# Fitting a minibinder to a Bacteroidota globin

The site on this Bacteroidota globin poses a mixed chemical problem. Aromatic rings, a methionine and prolines lie beside acidic side chains and glycine-rich loops, so a partner has to cover nonpolar surface without stranding polar groups away from water.

Target sequence: MKTIPSLYEWAGGMPVFESMMMRFYDKVLLDPLLEPVFKHMSSDHRLHVAHFFAEVFGGPAFYSTSEGSHFKMIQHHIGKHLTEAHRKQWIHLLVETADELELPDDPEFRSAFMAYVEWGTRLALINSNLDEVPLAEDEPMPKWGWGVPGGPYLG

Starting minibinder, 63 residues: RRLADDPVARADLDYFADKMRKEGASEKKIEKLARIFRDAYRSKGATDEQIEEFLAEFLEAIR

Folding the sequences together gives this model.
Amino acid sequence: MKTIPSLYEWAGGMPVFESMMMRFYDKVLLDPLLEPVFKHMSSDHRLHVAHFFAEVFGGPAFYSTSEGSHFKMIQHHIGKHLTEAHRKQWIHLLVETADELELPDDPEFRSAFMAYVEWGTRLALINSNLDEVPLAEDEPMPKWGWGVPGGPYLG
Amino acid sequence: RRLADDPVARADLDYFADKMRKEGASEKKIEKLARIFRDAYRSKGATDEQIEEFLAEFLEAIR
């Protein structure tokens, strides 16, 4: 029986997510607006973000099992006082990276990708102005999917 | 059908095997990754035989 692939599977697996996050954060560190916010981010943390993103999109549970938690990821945003300008530039660089690395460009994948990015960055903005993480320490990882269409464009 | 014949599974196998080899990962860390793979493929309906074949190839690729 044929099953609908996860967003992770459709994108091509962990090598794609690592390539995307590493290239993306290289751009961030060269961006005058974003560099001051991210300049102290460790190389290990960049890989953890890639594993987090992959897990959210349906990949193996590497991040939540051995590297962190939903709570810990939000904790990185607490007190950062991010602005809408930061959010928009972050999205711009990520989308540019996805285009350069030729992640799937079917409408279904890109709409799901952008929906997650919009949702996640708006929460990051809100959380960046908080004094403490607004979740329980055991809050499960977010899960993201195709939404109402139920899968990628198949022709 | 072999799990490693799937392009995404192959990409993941090669990616993680390469990382374990390059960092000189401990047997304990490799076993933890193997458990994560087993859980992931079992949840997608793979048989124990399919999973064991995949994991054997994963361990061989680390060498």
């Amino acid at each position: 029986m044929k099953t609908i692939p996860s967003l992770y599977e459709w994108a091509g697996g962990m090598p794609v997510f690592e390539s995307m996050m590493m290239r993306f954060y290289d751009k961030v560190l060269l961006d005058p607006l974003l560099e001051p916010v991210f300049k102290h981010m460790s190389s290990d943390h960049r890989l953890h973000v890639a594993h987090f993103f992959a897990e959210v999109f349906g990949g193996p549970a590497f991040y939540s099992t051995s590297e962190g938690s939903h709570f810990k990821m939000i904790q990185h945003h607490i007190g950062k006082h991010l602005t809408e300008a930061h959010r928009k530039q972050w999205i711009h660089l990520l989308v540019e990276t996805a285009d350069e690395l030729e992640l799937p460009d079917d409408p279904e994948f890109r709409s799901a990708f952008m929906a997650y990015v919009e949702w996640g960055t708006r929460l990051a903005l809100i959380n960046s102005n908080l004094d403490e993480v607004p979740l329980a320490e055991d809050e499960p990882m977010p899960k993201w999917g195709w939404g109402v269409p139920g899968g990628p464009y198949l022709g | 059908r072999r799990l490693a014949d799937d392009p995404v599974a192959r990409a993941d196998l090669d990616y993680f095997a390469d990382k374990m080899r390059k960092e000189g990962a401990s047997e304990k860390k490799i076993e933890k990754l193997a458990r994560i793979f087993r859980d992931a493929y079992r949840s997608k309906g793979a048989t124990d035989e399919q999973i064991e074949e995949f994991l054997a190839e994963f361990l061989e690729a680390i060498r």

All structures and outcomes here are computed predictions about the interface, not measurements. In each round, a script makes one or more substitutions in the working design, the best binder so far.

## Helix 1 against target Y8 and M14

What verdict describes the predicted effect of D12→Y on binding? Decline, and a steep one. Binder D12, in helix 1, rests against target Y8 and hydrogen-bonds to it and to the backbone of target M14. With tyrosine there, the binder cannot be placed reliably. The ring is probably too large to reproduce the short aspartate's bonding geometry, and D12 stays.

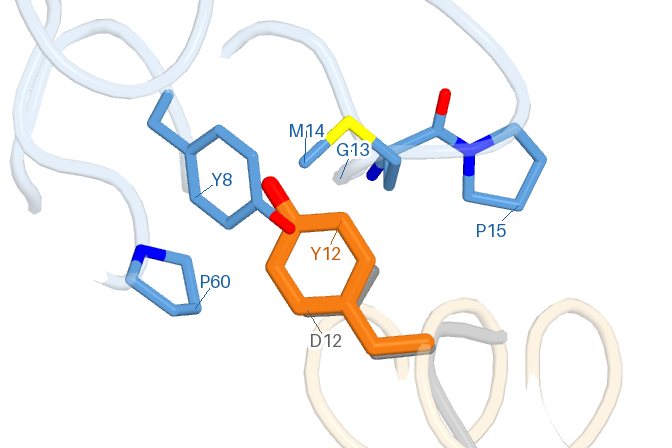
D12→Y is overlaid on the earlier pose, with the old side chain gray, the new one orange and target Y8, G13, M14, P15 and P60 blue. Only one of the repeated predictions is pictured each time, with dashes for its possible hydrogen bonds; the text follows the consensus of the predictions, so the two can differ.

Would D12→M be a step backward for this binder? Yes, predicted binding worsens sharply, and no dependable pose emerges. Methionine is flexible, but it cannot replace aspartate's hydrogen bonds to target Y8 and the M14 backbone. Together with the tyrosine result, this suggests a need for a compact hydrogen-bond acceptor. The working design is unchanged.

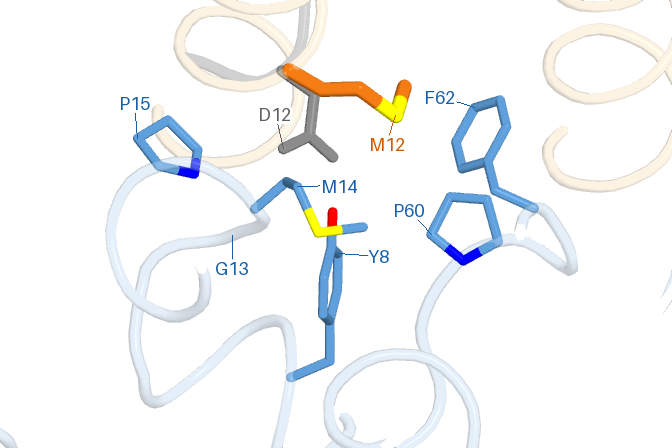
D12→M is laid onto the earlier pose beside target Y8, M14 and F62.

## Helix 2 and the surface around target F62

If the working design acquires I36→N, which way is binding expected to move? Downward, most likely. Binder I36, in helix 2, lies against target F62 and T65. Asparagine still touches F62 and forms a hydrogen bond to T65, but that bond may not repay the cost of pulling an amide out of water beside an aromatic ring. I36 is retained.

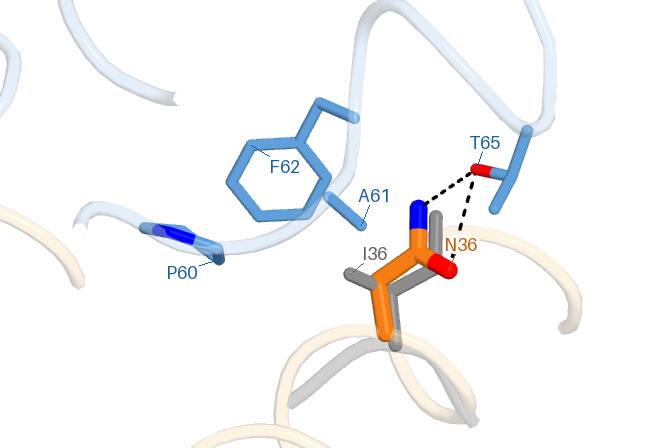
I36→N is shown with target P60, A61, F62 and T65.

True or false: V8→Y, A11→Y and I36→M together would boost affinity? False; predicted affinity falls a long way. In the working design, V8 meets target E9 and G12, A11 meets target P15, and I36 meets target F62 and T65. Larger or longer side chains may crowd these surfaces, but the variant's pose is too uncertain to show which is responsible. None is kept.

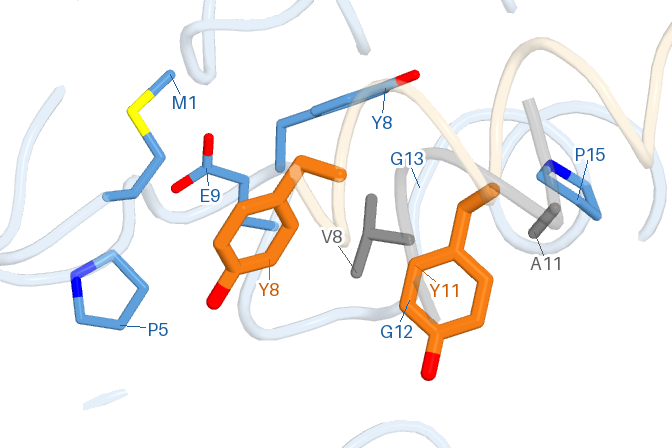
Binder substitutions V8→Y and A11→Y appear near target Y8, E9, G12 and P15.

Does combining V8→H, K32→H and F37→W raise, lower or preserve binding? It lowers predicted binding greatly. Beforehand, binder V8 touches target E9 and G12, binder K32 lies along target T65 and S66, and binder F37 presses on target F62. Afterward there is no reliable arrangement to inspect. The histidines may fit poorly, or tryptophan may be too broad, and the set is discarded.

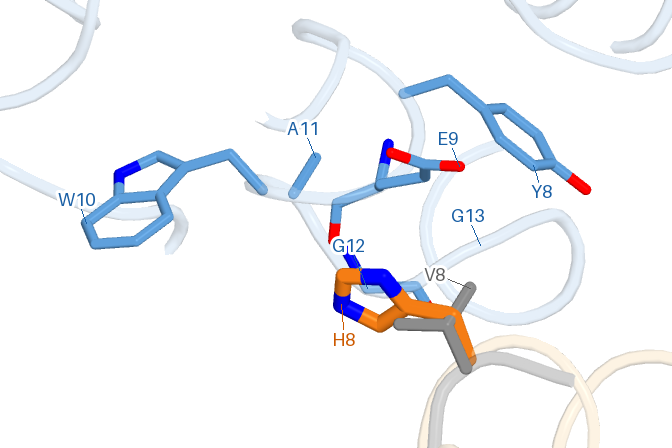
V8→H is superimposed on the earlier pose near target Y8, E9 and G12.

What does L33→V do to modelled binding? Improvement. Leucine and valine both contact target F62 from helix 2, so the differences appear elsewhere. Binder I36 gains contact with target A61 and binder F37 with target P60, while binder A11 eases away from target P15. The shorter side chain plausibly lets helix 2 settle closer to the target loop. V33 joins the working design.

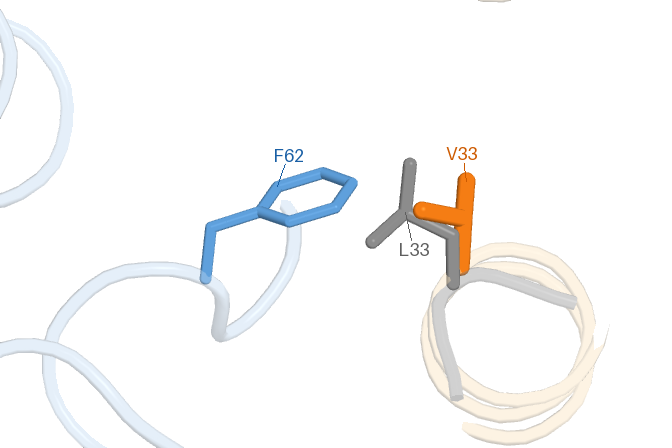
L33→V is shown beside target F62.

Would A11→Y, I36→V and K44→L set this binder back? Yes, computed binding becomes much worse, with no trustworthy pose. Binder A11 only grazes target G12 and P15, whereas binder I36 now spans target P60, A61, F62 and T65. Binder K44, in helix 2, forms a salt bridge with target E9 that leucine cannot make. Lost charge pairing could contribute, as could altered packing at the other positions. All are dropped.

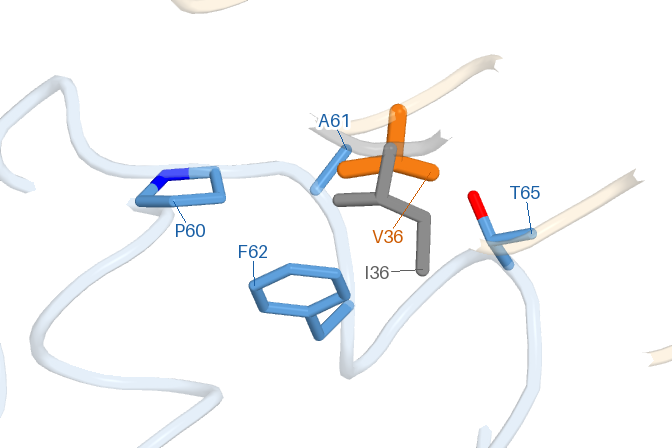
I36→V appears against target P60, A61, F62 and T65.

## The flanks at target P15 and T65

Suppose the working design takes on A11→I, Y15→D and F37→S: where does binding go? Far downward, by prediction, and the pose becomes uncertain. Binder A11 has little contact to lose, but Y15, in helix 1, covers target M14, P15 and E18 and hydrogen-bonds to E18. Binder F37 covers target P60 and F62. Removing both rings probably strips away useful packing, and the new aspartate may repel E18. The working design stands.

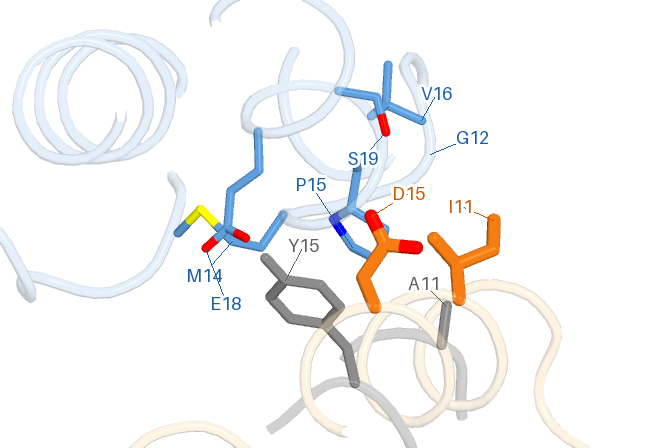
Y15→D and A11→I are drawn with target G12, M14, P15 and E18.

Is it true that I36→T would increase affinity? No; predicted affinity stays about level. Threonine keeps the contacts with target P60, A61 and F62 and gives up the one with T65. Unlike asparagine, it shares isoleucine's branching next to the backbone and offers a methyl group, which may explain the tolerance, although asparagine was tried before L33→V. With no gain, I36 remains.

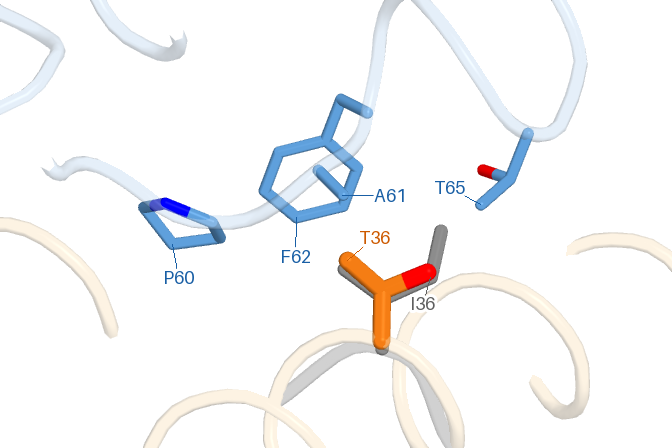
I36→T is viewed alongside target P60, A61, F62 and T65.

Does A11→I alone strengthen, weaken or preserve binding? It roughly preserves it in the prediction. Alanine at this helix 1 position only brushes target G12 and P15, while isoleucine reaches far enough to rest on P15. The added contact brings no clear benefit, suggesting that this spot has spare room but contributes little. The substitution is not adopted in this round.

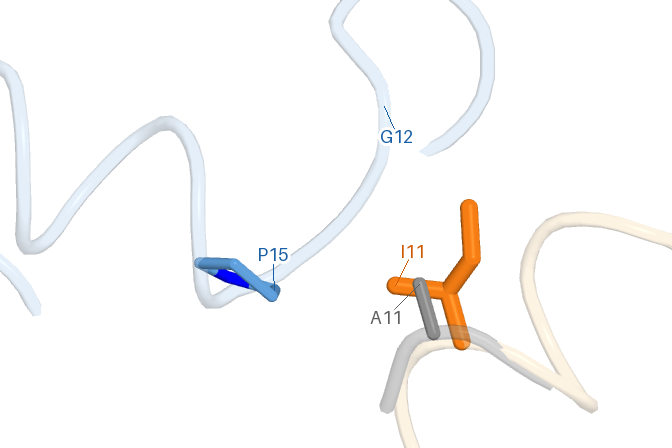
A11→I is shown next to target G12 and P15.

Which word sums up the expected effect of Y15→R, I36→L and F37→Y on binding? Decline, by a wide margin. Arginine could in principle pair with target E18, but it removes the binder ring lying over target M14 and P15. Leucine reshapes the side chain facing target A61 and T65, and tyrosine adds a hydroxyl near target P60 and F62. The variant has no credible pose to help separate these effects, and it is set aside.

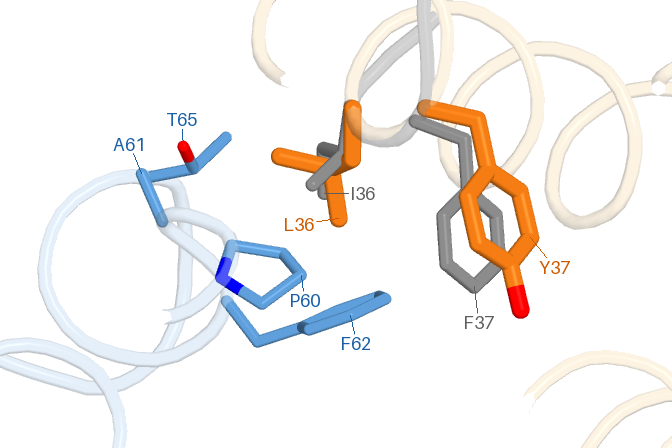
I36→L and F37→Y are overlaid on the earlier pose with target P60, A61, F62 and T65.

Would L3→N, Y15→R and A40→V be a step backward? Yes, modelled binding deteriorates severely, leaving the binder's placement unresolved. Binder L3, in a loop, scarcely reaches target M1, and binder A40, in helix 2, sits against target P60. Both variants carrying Y15→R fare badly, hinting that the tyrosine's contacts with target M14, P15 and E18 matter, though neither isolates it. Nothing carries forward.

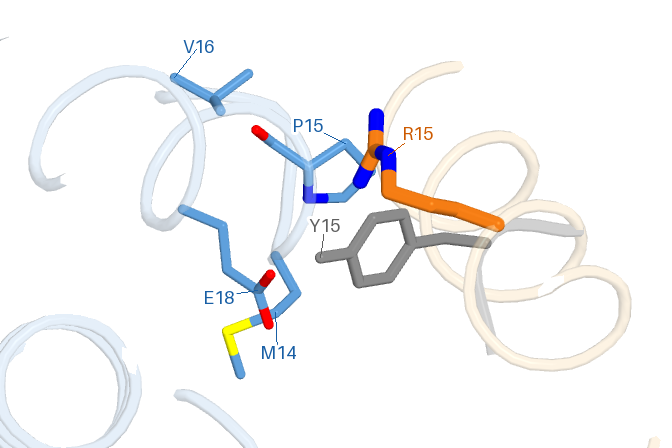
Y15→R is laid onto the earlier pose beside target M14, P15, V16 and E18.

## From target Y8 across to the P60 loop

If V8→L, D12→M and F16→W enter the working design, which direction does binding take? Most likely steeply downward, according to the prediction, and no firm pose results. The substitutions enlarge binder V8, next to target E9 and G12, and binder F16, which reaches from helix 1 to target M14 and F62. D12→M removes the aspartate's hydrogen bonds and was very damaging alone, so this round says little about its companions. All are rejected.

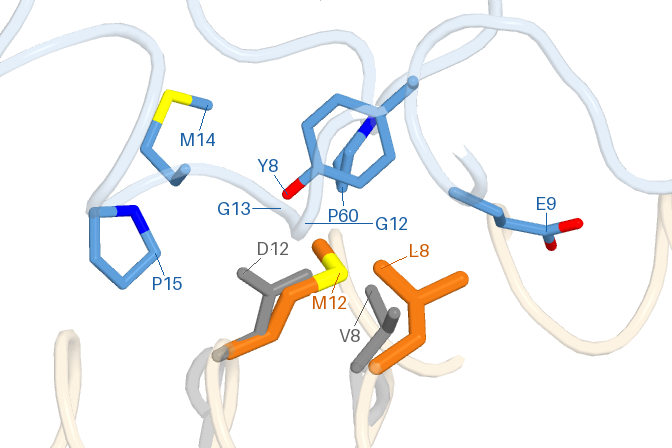
D12→M and V8→L are superimposed on the earlier pose near target Y8, E9, G12 and M14.

True or false: D12→T, Y15→D and I36→T would tighten binding? False; computed affinity drops heavily, and the complex cannot be modelled with confidence. I36→T was neutral alone, so suspicion falls on helix 1. There, threonine may not reach target Y8 and the M14 backbone as aspartate does, while Y15→D swaps a hydrogen-bond partner of target E18 for a like charge. The working design is kept.

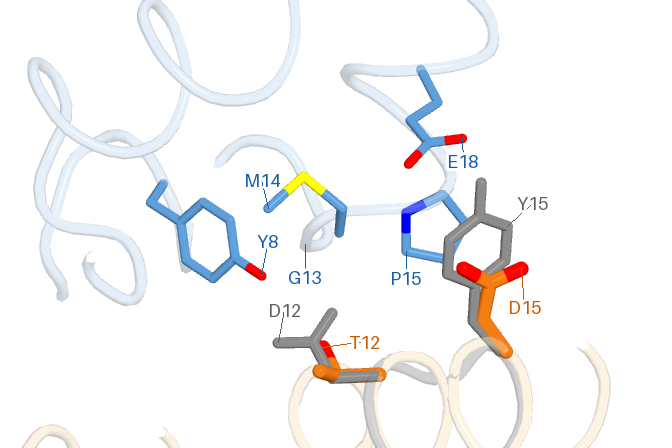
D12→T and Y15→D are overlaid on the earlier pose with target Y8, M14, P15 and E18.

Do A11→I, R35→S and A40→Y together raise, lower or preserve binding? They raise it in the prediction. Binder I11 again rests on target P15, and binder position 35, in helix 2, makes no lasting target contact as either arginine or serine. Where binder A40 touched only target P60, Y40 lies over G59 and P60 and hydrogen-bonds to target E9.

A flat ring suits a glycine-proline surface, and a hydroxyl suits a carboxylate. That is a plausible explanation, especially as A11→I was neutral alone, but no variant separates A40→Y from its companions. All three substitutions enter the working design.

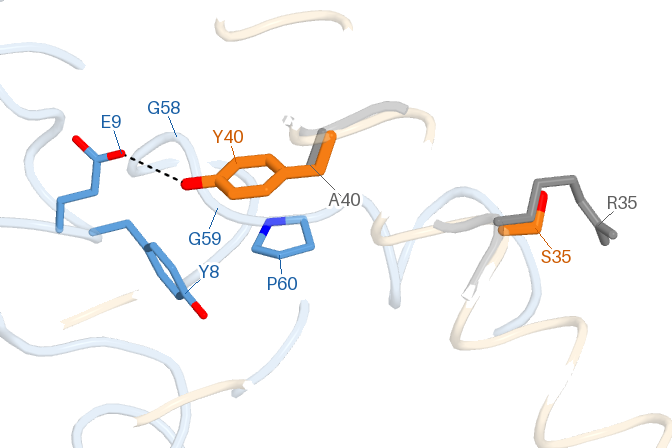
A40→Y and R35→S are shown with target Y8, E9, G58, G59 and P60.

What verdict captures the predicted consequence of D12→S, F16→V and I36→T? Decline, a large one, with no reliable pose. Serine may be too short to keep binder D12's bonds to target Y8 and M14, and valine may fail to span target M14 and F62 as binder F16 does. I36→T, facing the target's P60 loop, was tolerated earlier, making the helix 1 substitutions the likelier causes. None is retained.

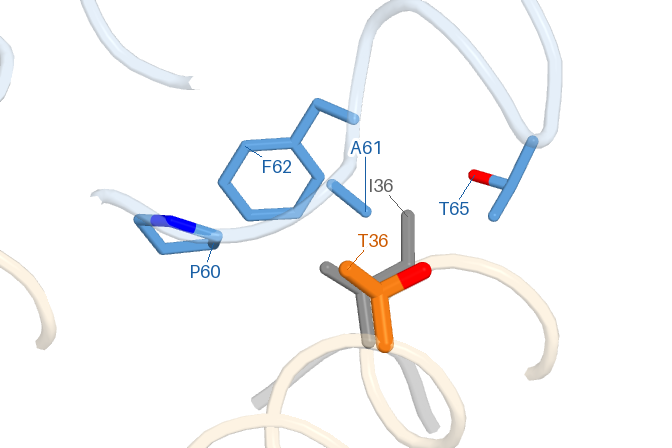
I36→T is drawn beside target P60, A61, F62 and T65.

## The assembled interface

The best design overall carries A11→I, L33→V, R35→S and A40→Y. It has a confidently modelled interface and is predicted to bind far better than the starting design. Its model also shows a salt bridge between binder K19 and target E18.

Final sequence: RRLADDPVARIDLDYFADKMRKEGASEKKIEKVASIFRDYYRSKGATDEQIEEFLAEFLEAIR

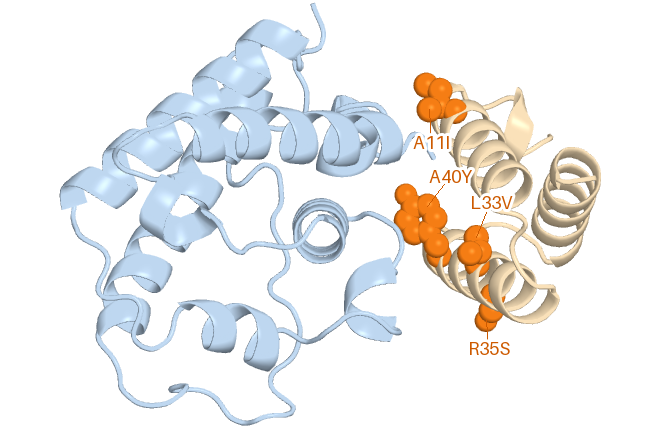
The whole final complex shows the target in pale blue and the binder in pale orange, with side chains that differ from the start as orange spheres.

## What this site wants from a binder

On binder helix 1, the predictions favor a short hydrogen-bond acceptor, D12, facing target Y8 and the M14 backbone. Binder Y15 and F16 lay aromatic rings over target M14, P15 and F62, although the evidence for keeping them comes only from combined substitutions. Binder position 11 accepts alanine or isoleucine.

On helix 2, they favor valine over leucine at 33, and isoleucine or threonine over asparagine at 36. The best model sets binder F37 and Y40 against the target's P60 loop, and meets target E9 with the hydroxyl of Y40 and the positive charge of binder K44.

The predictions argue most directly against tyrosine or methionine at binder position 12. More tentatively, they discourage a charged residue at 15, small side chains at 16 or 37, and replacing several established contact residues at once.